Client: My target is 5-hydroxyisourate hydrolase from Ochrophyta: MDGHQQRLHLLARSQSQSCSRAATRPTMSRSPITSHVLDTARGRPAEGVPMVLHALNGASWTVLGSTLTDSDGRAPGLLPANAVIRPGVYKITFDTAAYFGAIGVQAFYPEVTIVFEIDDASQHYHVPLLLNPYGYSTYRGS

My starting design is a 63-residue minibinder: QSEKEQQEELLRSMRLRSVKEYRRLARMLRAGEGDAERIRRRMRATRRLIRMVEKELRRVQAQ

The two are predicted to dock like this:
Amino acid sequence: MDGHQQRLHLLARSQSQSCSRAATRPTMSRSPITSHVLDTARGRPAEGVPMVLHALNGASWTVLGSTLTDSDGRAPGLLPANAVIRPGVYKITFDTAAYFGAIGVQAFYPEVTIVFEIDDASQHYHVPLLLNPYGYSTYRGS
Amino acid sequence: QSEKEQQEELLRSMRLRSVKEYRRLARMLRAGEGDAERIRRRMRATRRLIRMVEKELRRVQAQ
Repeated sequence: MDGHQQRLHLLARSQSQSCSRAATRPTMSRSPITSHVLDTARGRPAEGVPMVLHALNGASWTVLGSTLTDSDGRAPGLLPANAVIRPGVYKITFDTAAYFGAIGVQAFYPEVTIVFEIDDASQHYHVPLLLNPYGYSTYRGS
Repeated sequence: QSEKEQQEELLRSMRLRSVKEYRRLARMLRAGEGDAERIRRRMRATRRLIRMVEKELRRVQAQ
């Protein structure tokens, strides 16, 4: 577990959100924004994709987190489970060229950026990337 | 602590974590532990992530 220097600030936010439903509440390991990268050309998860998540603050983007996809193509630690998000515009940038370069495959896009908007910050948002060398798709999970 | 300083601290923490992972992989490679080609691929990916984070740090520092 990677702790932030602002642990007191995060604890205060976590406490203010603890008033949600208690009996059926998911475990604290569930992050509010998650992703999954699948290599559709090879039919397997895309391991080793560098990723950065930003939130739009006014006219500028601020970084919320970064990670590499794991052997299942998932992005653990992109945001911690206790992270507080707000309604607004977000983006995830995937360094897909790093992935394809590492496996010796020529690909068309140097990166993929998916911009999305969150209206209800109490929900979980899953933003997957289906990736091949000359195309990609995404869809909104809920 | 200002918003800029908080962003710099977060980005430096992200960079340090990735540098530590790179060093761990290098030790595994030197020790002959695991699949060498897979380790080299992960080292390259980790270096790319470090560069992404360094780019973001420069953007914040220029504010």

How does it sit on the target?

Consultant: The structures and binding outcomes here are all computed, and none has been measured. On the binder's first helix, Q7 rests against target T62 and hydrogen-bonds to the backbone of target V63. Binder L11 also touches that valine, and M14 spans target V63 and G65.

On the second helix, A45, L49 and M52 cover a largely nonpolar patch around target G48, P50, V52 and L68. Charged residues border it: binder R38 and R42 form salt bridges with target E47, R48 pairs with target D95, R41 leans on target A102, and E56 hydrogen-bonds to target H54.

Client: Is binding impaired by E56R?

Consultant: Yes, it is predicted to be severely impaired. In the parent, meaning the best design so far, E56 lies against target strand residues H54 and V63. The mutant has no reliable placement on the target. Arginine is longer, reverses the charge and cannot accept a hydrogen bond as glutamate does, so it probably suits the histidine poorly.

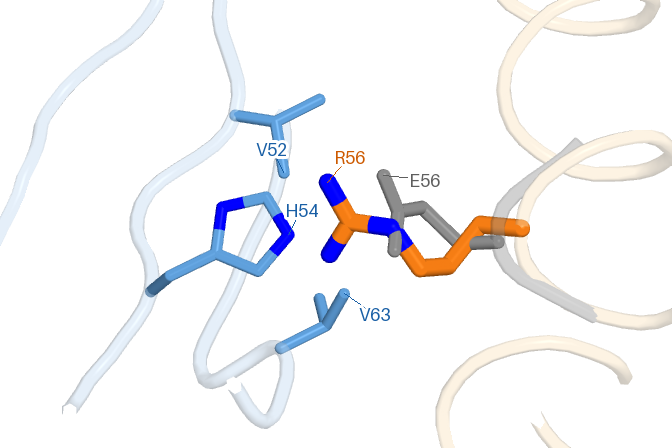
E56R overlaid on the parent's pose near target V52, H54 and V63, with the old side chain gray, the new one orange and target residues blue. In every panel, a dashed line is a polar contact in that particular model; the text follows the consensus of the predictions, so the two can differ.

Client: Does M14T weaken binding?

Consultant: Yes, predicted binding falls sharply. M14 reaches from the first helix across target V63 and G65, whereas with threonine no convincing complex emerges. A polar side chain that branches close to the backbone may suit neither that surface nor the helix.

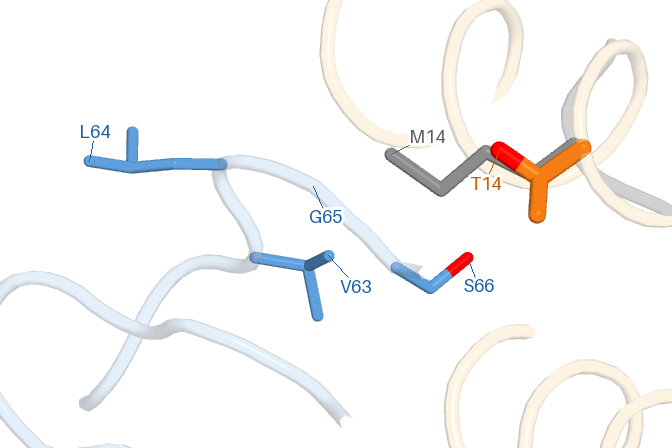
M14T superimposed on the parent's pose, beside target V63, L64, G65 and S66.

Client: R38K/L49F: keep or toss, binding-wise?

Consultant: Toss; modelled binding is far worse. In the parent, R38 pairs with target E47, and L49 nestles against target P50, T67 and L68. The mutant's position is uncertain. Lysine preserves the charge, while phenylalanine adds a rigid ring that could crowd the patch, but this pair alone cannot assign blame.

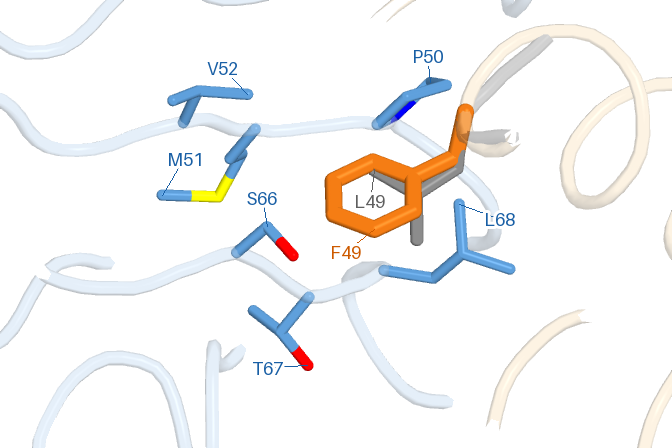
L49F from the double mutant, placed on the parent's pose near target P50, T67 and L68.

Client: Does L49Q weaken or strengthen the binder's grip?

Consultant: It greatly weakens the predicted grip. Leucine's fit against target P50, T67 and L68 gives way to no dependable arrangement. Glutamine is roughly similar in size, so the likely problem is burying a polar amide where a hydrocarbon sat.

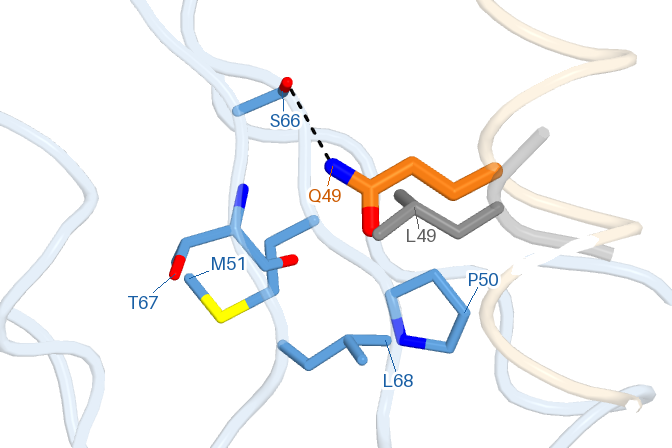
L49Q with target P50, M51, S66, T67 and L68.

Client: Assess whether Q1W damages binding.

Consultant: It does; computed binding suffers badly. Q1, at the binder's nonhelical tip, only grazes target Q6, yet the tryptophan mutant cannot be placed with confidence. So slight a contact doesn't explain the loss.

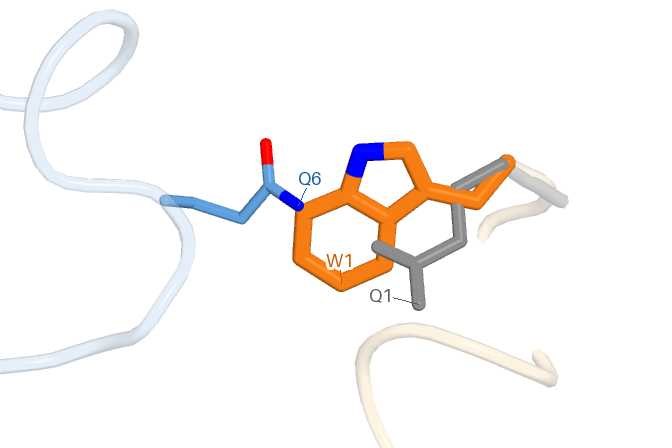
Q1W overlaid on the parent's pose beside target Q6.

Client: True or false: R42M makes this a weaker binder.

Consultant: False, it is predicted to be much stronger, and this mutant becomes the parent. R42, on the second helix, forms a salt bridge with target E47. Methionine gives that up and lies against target E47 and G48. Since binder R38 already pairs with that glutamate in the starting design, another positive charge may be worth less than a flexible nonpolar chain covering the edge of the patch.

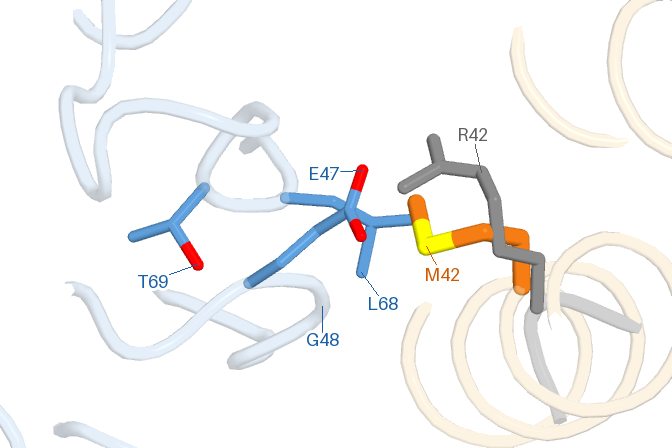
R42M with target E47, G48, L68 and T69.

Client: Is binding impaired by M14H on this new parent?

Consultant: Yes, heavily, according to the prediction. Methionine's contact with target V63 and G65 is replaced by no trustworthy binding mode. Histidine and threonine differ in shape but share polarity, which suggests that this spot disfavors polar groups.

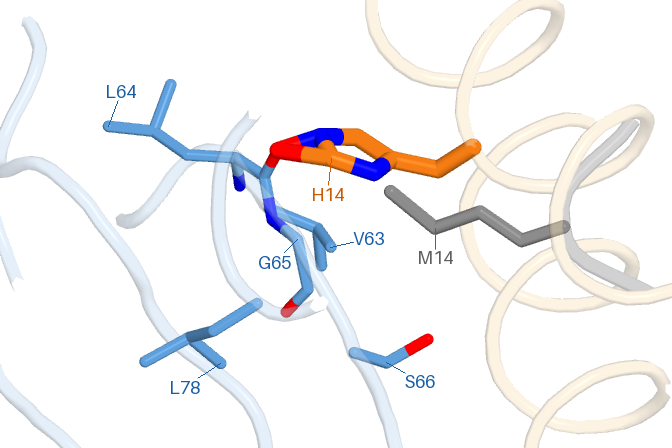
M14H with target V63, L64, G65, S66 and L78.

Client: Does M14L/R48H weaken binding?

Consultant: No, it strengthens predicted binding, and both mutations join the parent. L14 still touches target G65 but no longer V63. On the second helix, H48 stays against target A98 while giving up arginine's salt bridge to target D95. Meanwhile, binder R17 gains hydrogen bonds to the backbone of target S66 and G77. The helices may settle a little differently, but neither mutation can be credited alone.

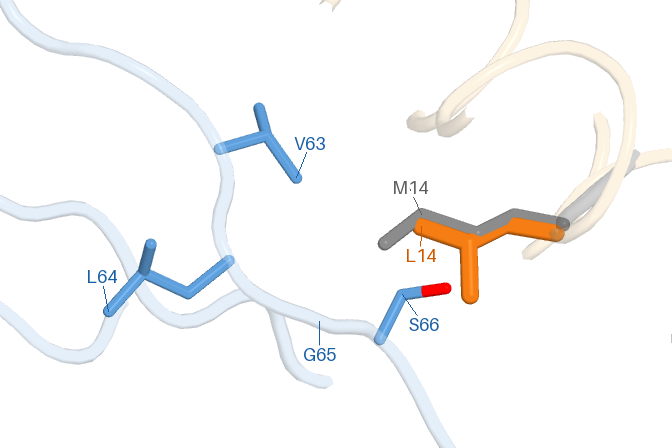
M14L from the double mutant, beside target V63, L64, G65 and S66.

Client: H48K/E56W: keep or toss?

Consultant: Toss; expected binding drops steeply. The parent has H48 on target A98, and E56 bonded to target H54 and touching V63. The mutant sits differently altogether, with K48 paired to target D72 and W56 against target Y139. Those new contacts belong to another arrangement, so they don't add to the original interface. Losing the glutamate is a plausible cause, given E56R, though the lysine may contribute.

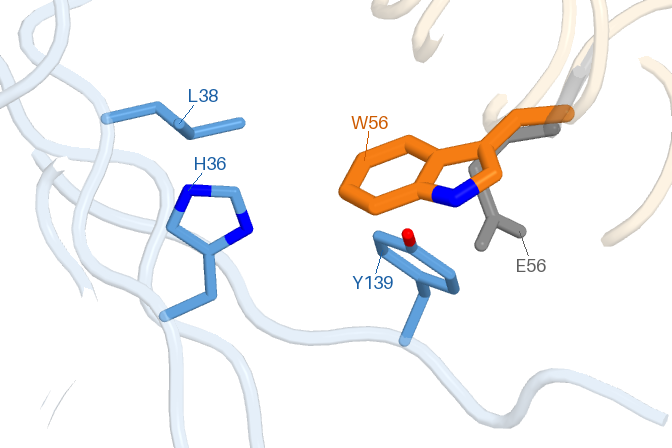
E56W near target H36, L38 and Y139, with the parent laid onto the mutant's new pose.

Client: Would R41L loosen or tighten the grip?

Consultant: Loosen it considerably, as modelled. R41 extends from the second helix to A102 on a target helix, while leucine merely brushes target I103. Arginine offers a long chain as well as a charge, and leucine may lack the reach to replace it.

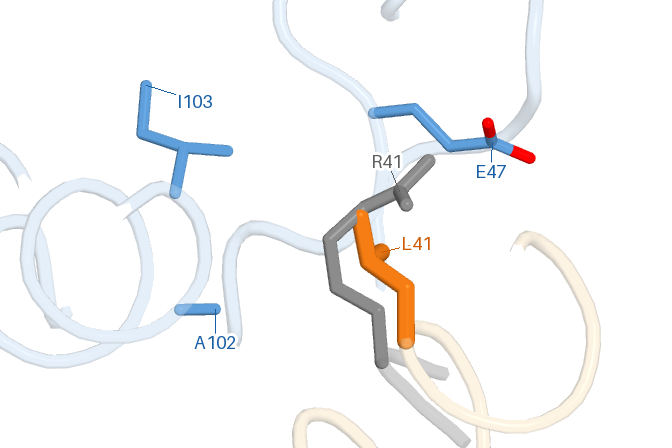
R41L with target E47, A102 and I103.

Client: Assess whether M52K/E56Q damages binding.

Consultant: It does; predicted binding suffers greatly. In the parent, M52 lies across target P50, V52 and D95, and E56 bonds to target H54. No well-defined complex remains for the mutant. Lysine brings charge to a partly nonpolar surface, and glutamine removes the charge beside the histidine. Either could be responsible, or both.

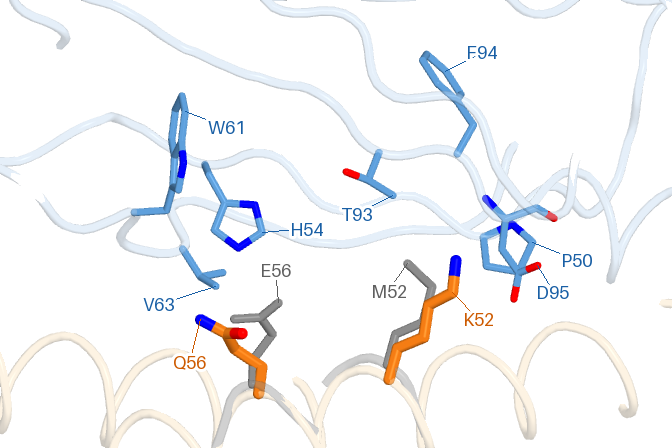
M52K/E56Q overlaid on the parent's pose, with target residues including P50, H54, V63 and D95.

Client: True or false: E56P makes the binder weaker.

Consultant: True, it is predicted to be far weaker. E56's contacts with target H54 and V63 give way to an uncertain placement. Proline cannot reproduce the hydrogen bond and tends to disrupt helices, so it may disturb the end of the second helix as well.

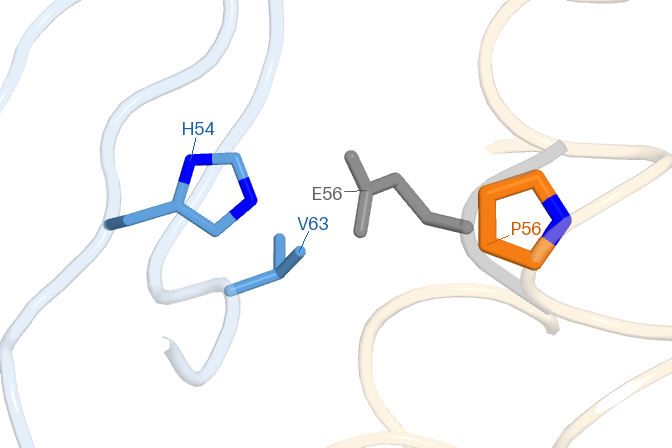
E56P superimposed on the parent's pose beside target H54 and V63.

Client: Is binding impaired by M52L?

Consultant: Yes, the computed loss is large. Methionine fits against target P50, V52 and D95, but leucine only skims P50 and D95 and loses the valine. Being nonpolar is apparently insufficient here; methionine's longer, unbranched chain probably reaches surface that leucine cannot.

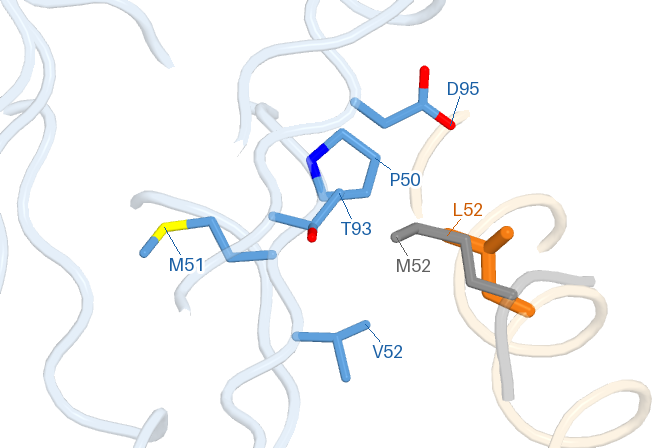
M52L with target P50, M51, V52, T93 and D95.

Client: Does L49F by itself weaken binding?

Consultant: Yes, drastically in the prediction. Leucine sits against target P50, T67 and L68, while phenylalanine leaves the binder without a credible position. R38 is intact this time, so the ring alone is enough to do harm in this parent. Together with L49Q, that suggests the site needs the right shape as well as nonpolar character.

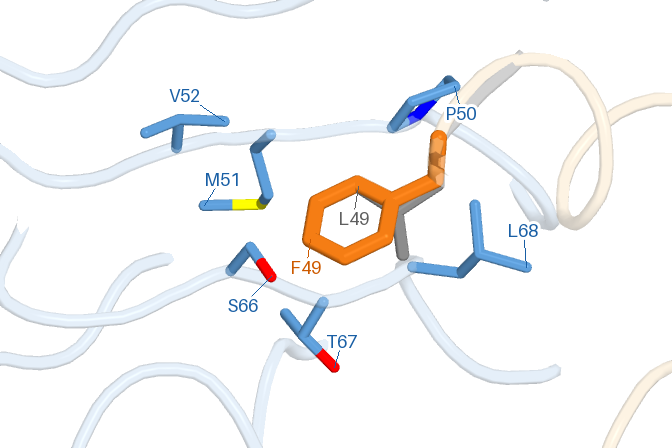
L49F placed on the parent's pose near target P50, V52, T67 and L68.

Client: A45L: keep or toss?

Consultant: Keep; predicted binding improves, and the parent now includes it. Alanine, on the second helix, touches target G48 and L68. Leucine retains those contacts and extends to target P50, A98 and A102. It appears to fill spare room between the target's strands and its helix, burying more nonpolar surface.

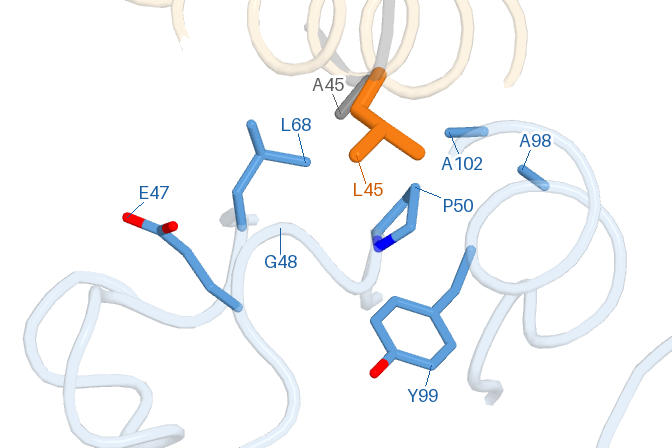
A45L among target G48, P50, L68, A98, Y99 and A102.

Client: Does L14A weaken or strengthen the grip?

Consultant: Neither; the modelled grip is essentially unchanged, and the parent keeps L14. Leucine rests on target G65, while alanine hardly reaches target S66. Binder R17 loses its hydrogen bonds to the backbone of target S66 and G77, and binder Q7 gains packing against target V63. Either that compensates, or the R17 bonds matter little. Bulk seems dispensable at position 14 in this parent, which supports polarity as the trouble with threonine and histidine.

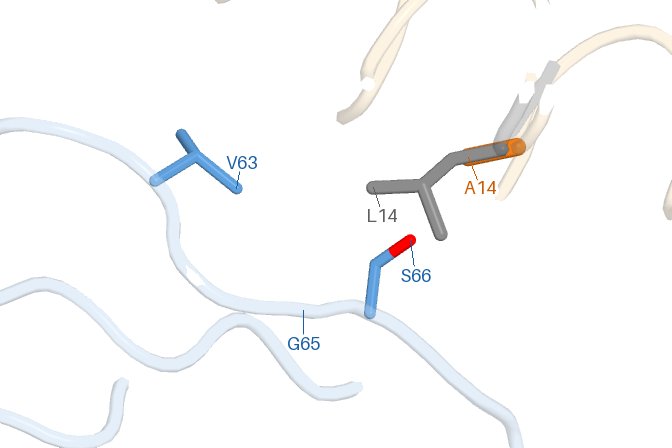
L14A with target V63, G65 and S66.

Client: Assess whether E3A damages binding.

Consultant: It doesn't; expected binding holds about level. E3, near the start of the first helix, hydrogen-bonds to target N57, and alanine makes no lasting contact. Peripheral hydrogen bonds compete with water, which may explain why this one counts for little. With no clear gain, the parent retains E3.

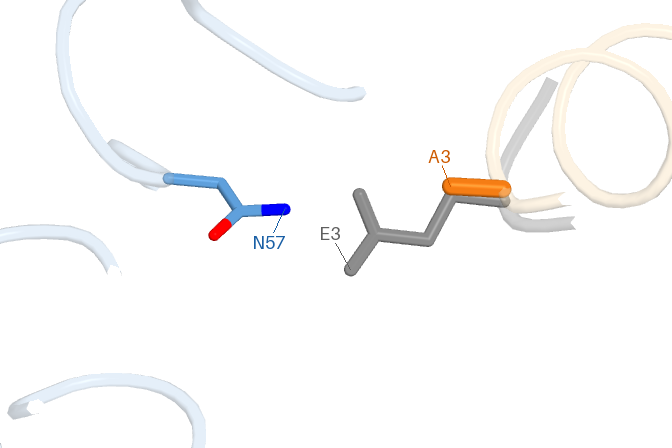
E3A beside target N57.

Client: True or false: E3Y/Q7L makes the binder weaker.

Consultant: True, it is predicted to be much weaker. In the parent, E3 bonds to target N57, while Q7 touches target T62 and bonds to the backbone of target V63. The mutant finds no reliable seat. Since E3A is tolerated, losing the N57 bond is an unlikely explanation. Leucine's side chain cannot make glutamine's hydrogen bond, but the bulky tyrosine could also interfere, and the two effects aren't separated.

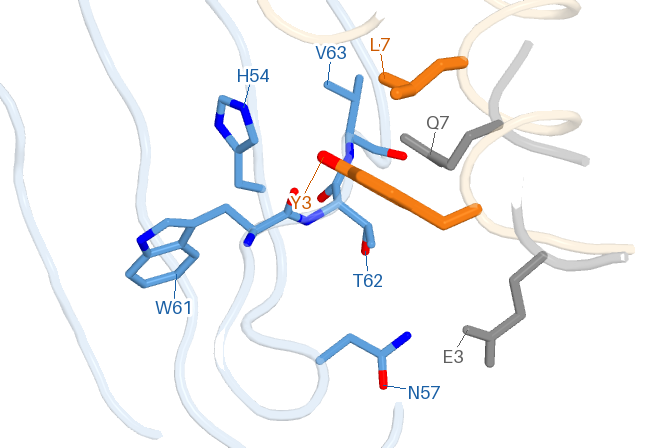
E3Y/Q7L overlaid on the parent's pose near target N57, W61, T62 and V63.

Client: Which design is best overall?

Consultant: The one carrying M14L/R42M/A45L/R48H. Its predicted binding is far better than the starting design's, and its interface is modelled with confidence. Its sequence is: QSEKEQQEELLRSLRLRSVKEYRRLARMLRAGEGDAERIRRMMRLTRHLIRMVEKELRRVQAQ

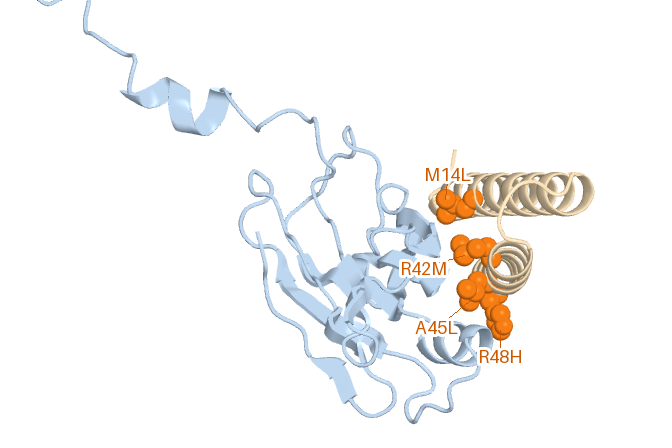
The whole final complex, with the target pale blue, the binder pale orange and the side chains that differ from the start as orange spheres.

Client: What does this target want from a binder?

Consultant: The predictions favor a closely fitted nonpolar stripe on the second helix, covering the target around G48, P50, V52 and L68. That means methionine at binder position 42, leucine at 45 reaching toward the target helix, leucine at 49, and methionine's long reach at 52. The gains traceable to single mutations come from R42M and A45L.

Around that stripe, they favor keeping binder R41 against target A102 and a glutamate at 56 facing target H54. Histidine at binder position 48 is supported only together with M14L. On the first helix, position 14 accepts nonpolar side chains large or small, and the hydrogen bond from E3 looks optional. Q7's bond to the target backbone seems worth preserving, though that evidence comes from a double mutant.

They disfavor polar residues at binder position 14, phenylalanine or glutamine at 49, leucine at 41 or 52, and arginine or proline at 56. Tryptophan at position 1 also fares badly, for no evident reason. Added nonpolar surface is predicted to help only where its shape and reach match the target.